A glutamate on a loop of the target, a bacterial acyl carrier protein, reached in between the heavy and light chains of the starting antibody Fv, amid a largely acidic surface. All structures and binding effects described here were inferred by computation, not observed.

Target: MDRNEIFEKVKKVFVEEFELDGNQIKKESHIFEELGLDSLDSVDLIVALEKEFNFKIDRAKDGPVITQIRTIEDILNYIESKKQSL

Starting design: VH: QVQLVQSGAEVKKPGASVKVSCKASGYDFTRLGFNWVRQAPGQGLEWIGWIGRKARNVKYNEKFKGRVTMTRDTSISTAYMELSRLRSDDTAVYYCATIARDERKKREYWGQGTLVTVSS VL: DIQMTQSPSSLSASVGDRVTITCKASQNISKFLAWFQQKPGKAPKALIYSASTLQSGVPSRFSGSGSGTDFTLTISSLQPEDFATYYCQQHYNKPKTFGQGTKLEIK

Predicted structure:
């Protein structure tokens, strides 16, 4: 799965889960400040991403990395790292 | 199970305002956003606007710009849509709708509708 | 605004028929299209979102397909309870716009 396919799947999650507009979601978009998510939304986001990409996030191992995620691109980088470590 | 109960039918004169309520139950209200849709008699569906999980997150159809306000009150689990400067062509059934997730399943729920009649 | 055009505007069919309704978007909306069923005097009922994903509790005879600008709702074997008006809606960008509706009448 290439990075553009990952991006389209991430966009789908944001549009469907949070009713954002498809055209406002760009790789450089800030999840909290621009897209308006908060910490409660982050829980729903994680669950939706696990379902979309069919993997389980290890919160104990990946917790520090996840807390540093700020942009859509940060999500893409994280997903790419998880797909490669399978 | 989510349930949306809207306020009762209203009859208004041109120039007045109407505020329709949509009370949600059976789900955590803070996780619900609301879309408002209307349907004039014998006509199709028309999207009015949306209020997100947070009250500051609103988007209105430009057709209604300056006449519509959407709000929410978490303490009573209720969303509102207010339409001002009513005209006879605002006569319609007004619906609220929300999307809830139940065990990773997405389901859309609609209120029963509120008939607003604007008569001159 | 993204405009949605449905066809046909109305159709008649018999129980057991395969029915298709199409919806065309004025610009690319990826797969972000929903289908609704509405019976007289009732609120719309969501059937499908994201072009092909069935809402919970919707019979499997309903299916959706399409991507980009061209979308189809299919009822594989029409039942008496399926007479209604059907609407598509794009949910890619706000304002979320509906097609004009397709009235399905059962012979």
């Amino acid at each position: 799965m290439d990075r553009n396919e990952i991006f389209e799947k991430v966009k789908k999650v944001f549009v469907e889960e949070f009713e954002l507009d498809g055209n406002q979601i760009k790789k450089e978009s800030h999840i909290f400040e621009e897209l308006g998510l908060d910490s409660l939304d982050s829980v729903d986001l994680i669950v939706a991403l696990e379902k979309e990409f069919n993997f389980k996030i290890d919160r104990a191992k990946d917790g520090p990395v996840i807390t540093q995620i700020r942009t859509i691109e940060d999500i893409l980088n994280y997903i790419e790292s998880k797909k490669q470590s399978l | 199970q989510v349930q949306l109960v809207q306020s009762g039918a209203e009859v208004k004169k041109p120039g007045a305002s109407v505020k329709v309520s949509c009370k949600a139950s059976g789900y955590d209200f803070t996780r619900l956003g609301f879309n408002w849709v209307r349907q004039a008699p014998g006509q199709g569906l028309e999207w009015i606007g949306w209020i997100g999980r947070k009250a500051r997150n609103v988007k209105y159809n430009e057709k209604f710009k300056g006449r519509v306000t959407m709000t929410r009150d978490t303490s009573i689990s209720t969303a509102y849509m207010e339409l001002s400067r009513l005209r006879s062509d605002d006569t319609a059934v007004y619906y609220c709708a929300t999307i809830a997730r139940d065990e990773r399943k997405k389901r859309e729920y609609w209120g029963q509708g509120t008939l607003v009649t604007v008569s001159s | 605004d993204i405009q949605m055009t449905q066809s046909p505007s109305s159709l008649s069919a018999s129980v057991g028929d395969r029915v298709t309704i199409t919806c065309k978007a004025s610009q690319n909306i990826s797969k972000f299209l929903a289908w609704f069923q509405q019976k007289p005097g009732k609120a719309p009922k969501a059937l499908i979102y994201s072009a092909s994903t069935l809402q919970s509790g919707v019979p499997s005879r309903f299916s959706g397909s399409g991507s980009g600008t061209d979308f189809t709702l299919t009822i594989s074997s029409l039942q008496p309870e399926d007479f209604a008006t059907y609407y598509c809606q794009q949910h890619y960008n706000k304002p979320k716009t509906f097609g004009q509706g397709t009235k399905l009448e059962i012979k």

Numbering runs sequentially along each chain rather than following an antibody scheme. The loop glutamate was target E19, and the starting design served as the initial running best.

The first variant, heavy-chain R to M at position 104, left predicted binding about the same. The arginine in CDR-H3 had hydrogen-bonded to target K51 through its backbone, whereas methionine only grazed that lysine. Neither the bond nor the charge seemed essential, and arginine stayed.

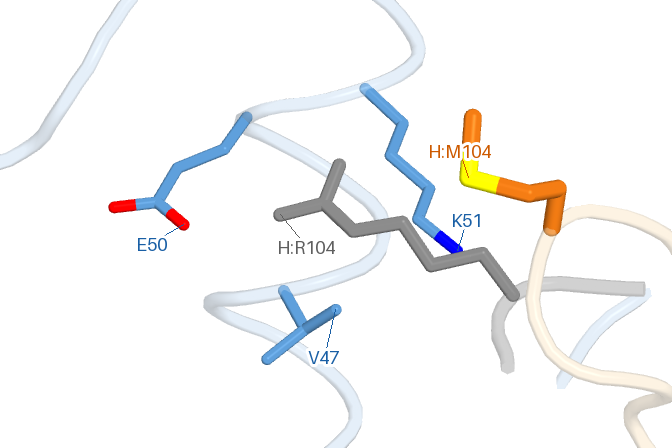
Heavy-chain R to M at position 104 near target V47, E50 and K51, with the old side chain gray, the new one orange and target residues blue. These views use one predicted model apiece and draw its polar contacts as dashes; a bond that most other predictions lack is treated as absent in the text.

With heavy-chain N to K at position 35, the modelled interaction got weaker. The CDR-H1 asparagine had hydrogen-bonded to target E19, but lysine found no steady partner despite its complementary charge. Light-chain K96 also lost its salt bridge to E19, and light-chain N93 its packing against target D21. The longer side chain probably disturbed a closely fitted polar arrangement.

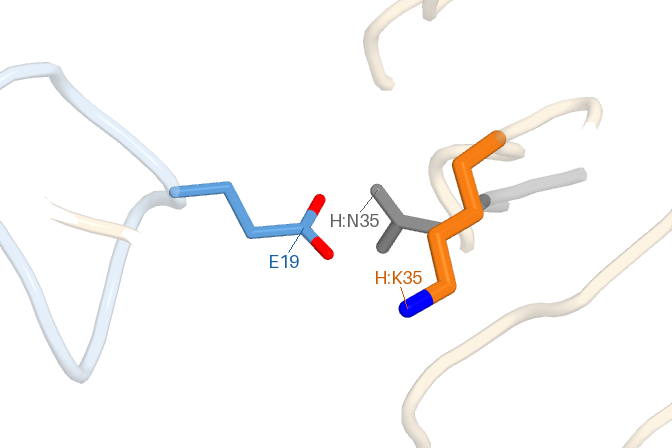
Heavy-chain N to K at position 35, with target E19.

Light-chain F to Y at position 32 was predicted to boost binding. The CDR-L1 ring still lay against target K12 and V15 and now reached E16 too, although heavy-chain R104 lost its backbone bond to target K51. Tyrosine plausibly suited this partly polar helix face by adding a hydroxyl while preserving the aromatic surface. This variant became the running best.

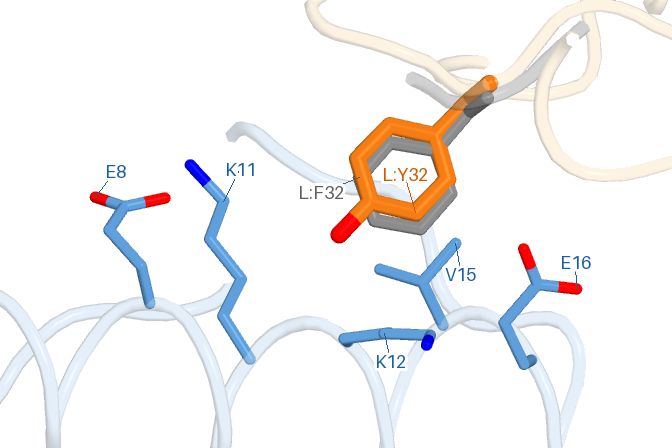
Light-chain F to Y at position 32, with target K12, V15 and E16.

Mutating heavy-chain R to K at position 53 gave what was expected to be a weaker binder. Lysine retained this CDR-H2 position's salt bridges to target D41 and D44 but lacked arginine's packing against target F18, and light-chain Y32 slipped off target E16. Charge alone was apparently insufficient, with arginine's broad, flat guanidinium group offering a better fit.

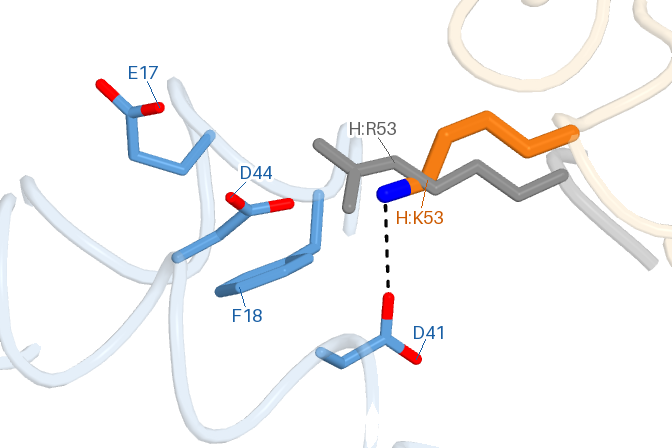
Heavy-chain R to K at position 53, with target F18, D41 and D44.

Predicted binding hardly moved with light-chain K to S at position 31. Neither residue made lasting target contact from this CDR-L1 position. Hydrogen bonds formed elsewhere, from the heavy-chain R104 backbone to target K51 and from light-chain H91 to target E16, but brought no clear gain, so lysine remained.

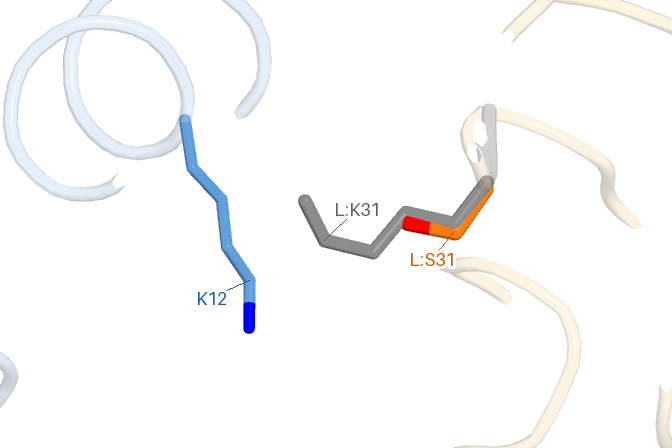
Light-chain K to S at position 31, with target K12.

Heavy-chain R to K at position 104 was likewise expected to bind about as well as the running best. Both side chains merely brushed target K51. Together with the methionine variant, this suggested a tolerant position at the rim of the interface.

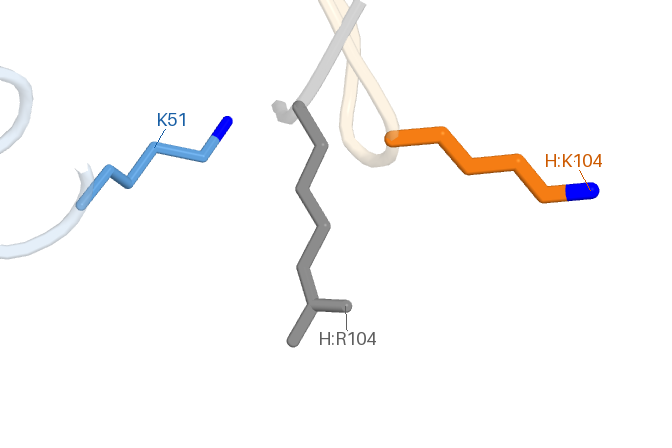
Heavy-chain R to K at position 104, with target K51.

For light-chain Y to D at position 49, the modelled interaction kept roughly its strength. The framework tyrosine had skimmed target E16, and aspartate put a like charge beside it. Light-chain S50 lost its hydrogen bond to E16, and heavy-chain K54 its packing against target D38. Meanwhile, light-chain H91 bonded to E16 and heavy-chain R53 to the backbone of target E17. These changes may have cancelled, and the mutation was not kept.

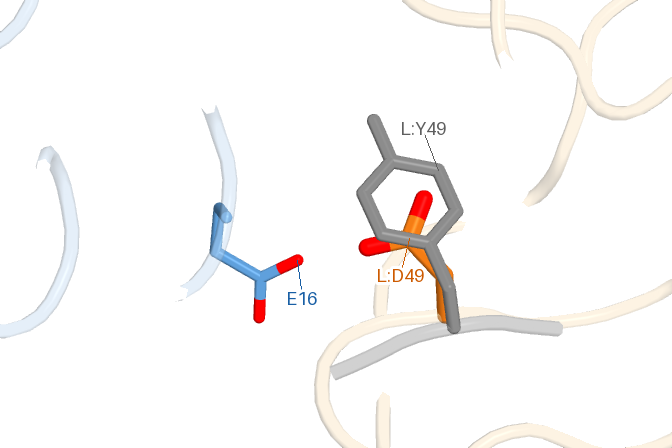
Light-chain Y to D at position 49, with target E16.

Light-chain Y to T at position 49 also made little difference to predicted binding. Threonine had no steady target contact, implying that the tyrosine's light touch on target E16 contributed little.

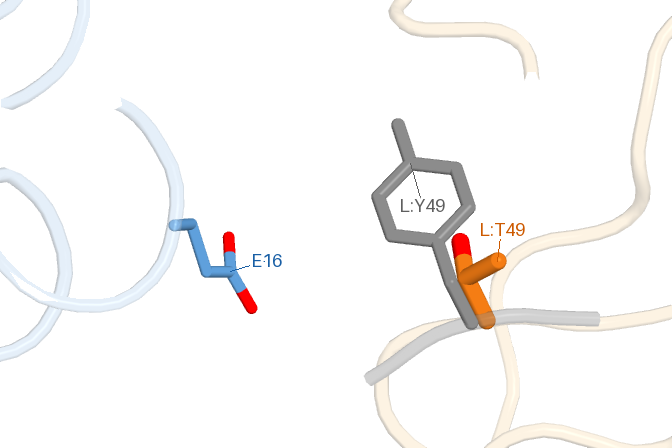
Light-chain Y to T at position 49, with target E16.

The variant carrying heavy-chain E to S at position 103 was expected to be neither stronger nor weaker. The CDR-H3 glutamate's backbone had hydrogen-bonded to target K51, while serine made only glancing contact. That bond appeared dispensable.

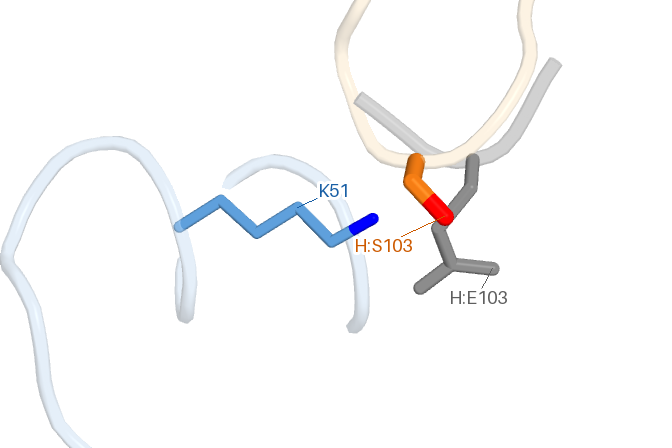
Heavy-chain E to S at position 103, with target K51.

Heavy-chain R to E at position 53 was predicted to diminish binding sharply. The packing against target F18 vanished, and the salt bridges gave way to a carboxylate close to target D41 and D44. Repulsion likely explained why this cost more than lysine, which had preserved the charge. Arginine stayed.

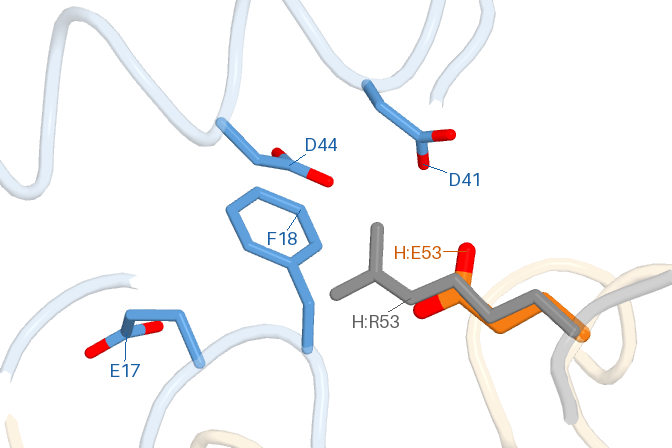
Heavy-chain R to E at position 53, with target F18, D41 and D44.

After heavy-chain E to Y at position 103, modelled binding was essentially unchanged. The backbone bond to target K51 was lost and the ring only skirted target V47 and K51, while heavy-chain R101 gained a hydrogen bond to the backbone of target E17. With serine also tolerated, neither size nor charge seemed to matter much here.

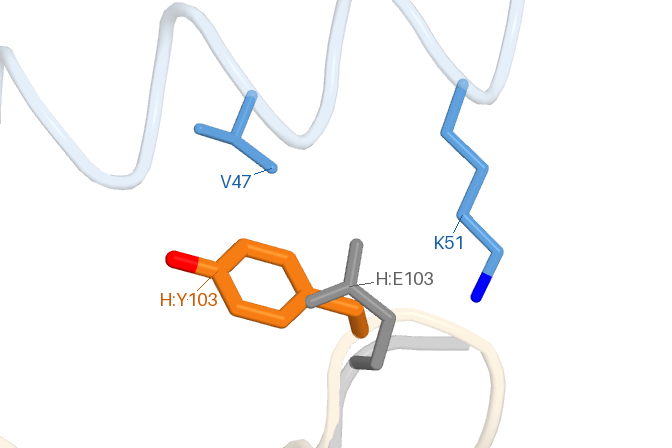
Heavy-chain E to Y at position 103, with target V47 and K51.

The modelled interaction got weaker with heavy-chain N to L at position 35. Leucine, though close to asparagine in size, could not hydrogen-bond to target E19, and the salt bridge from light-chain K96 disappeared again. Both replacements thus suggested that the small amide helped position E19 for its other partners.

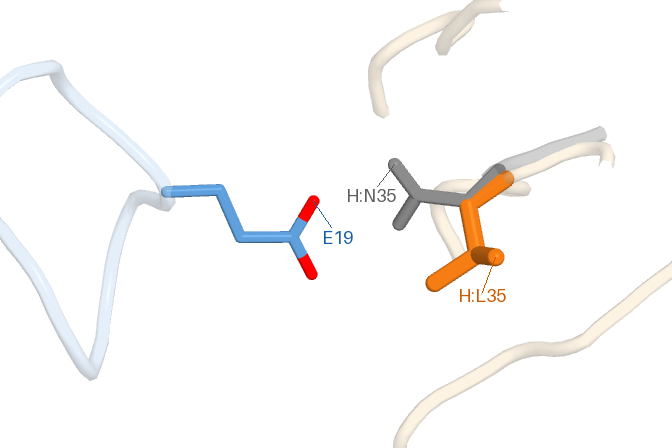
Heavy-chain N to L at position 35, with target E19.

Heavy-chain G to S at position 33 had no appreciable effect on predicted binding. Like glycine, serine sat at the fringe of target E19. CDR-H1 apparently had room for the hydroxyl but gained no bond from it, and glycine was retained.

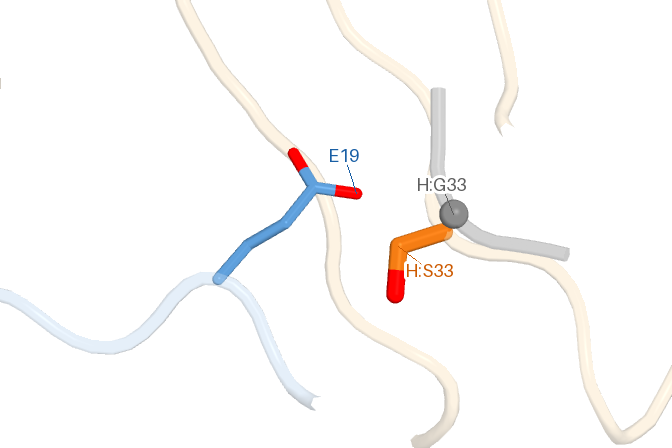
Heavy-chain G to S at position 33, with target E19.

Light-chain H to Y at position 91 was expected to yield a stronger binder. The CDR-L3 histidine had scarcely reached target V15 and E16, whereas tyrosine packed against both and hydrogen-bonded to E16, and light-chain Y32 gave up its own contact there. Histidine had formed a bond to E16 in earlier variants without clear benefit, so the larger ring's packing probably mattered. This variant, which retained light-chain Y32, became the running best.

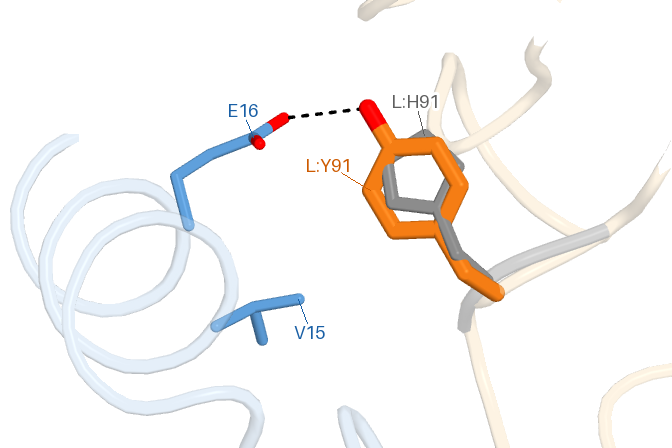
Light-chain H to Y at position 91, with target V15 and E16.

Heavy-chain R to E at position 107 left the modelled interaction much as it was. Neither side chain engaged the target from this part of CDR-H3, which presumably made the charge reversal harmless. The running best stood.

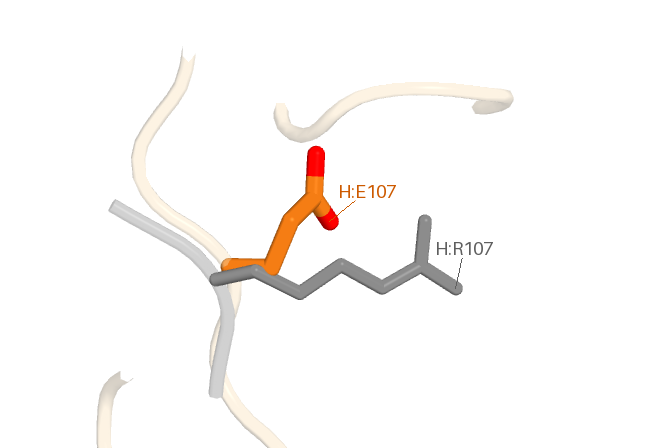
Heavy-chain R to E at position 107, with no target residue close enough to be drawn.

The best design overall combined light-chain F to Y at position 32 with light-chain H to Y at position 91, and was expected to be a far stronger binder than the start. In its confidently modelled interface, light-chain Y32 also hydrogen-bonded to the backbone of target K12.

Final design: VH: QVQLVQSGAEVKKPGASVKVSCKASGYDFTRLGFNWVRQAPGQGLEWIGWIGRKARNVKYNEKFKGRVTMTRDTSISTAYMELSRLRSDDTAVYYCATIARDERKKREYWGQGTLVTVSS VL: DIQMTQSPSSLSASVGDRVTITCKASQNISKYLAWFQQKPGKAPKALIYSASTLQSGVPSRFSGSGSGTDFTLTISSLQPEDFATYYCQQYYNKPKTFGQGTKLEIK

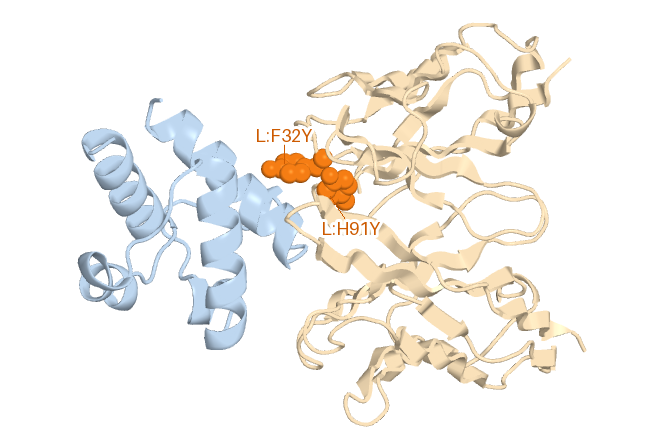
The final complex, with the target pale blue, the binder pale orange and the side chains that differ from the start as orange spheres.

For this target, the predictions favored tyrosines at light-chain positions 32 and 91, combining packing and hydrogen bonding along target K12, V15 and E16. They favored arginine at heavy-chain position 53, against target F18, D41 and D44, and a small amide at heavy-chain position 35, holding target E19 alongside heavy-chain W50 and light-chain K96.

Other contacts were never tested by mutation. These included salt bridges from heavy-chain R31 and R101 to target D44 and E17, and the hold of light-chain Y92, N93 and K94 on the target stretch from E19 to N23. Peripheral positions, such as heavy-chain 103, 104 and 107 and light-chain 31 and 49, tolerated change without predicted reward. The predictions argued against lysine or leucine at heavy-chain position 35, against lysine at heavy-chain position 53, and most strongly against an acidic side chain there, facing the target's aspartates.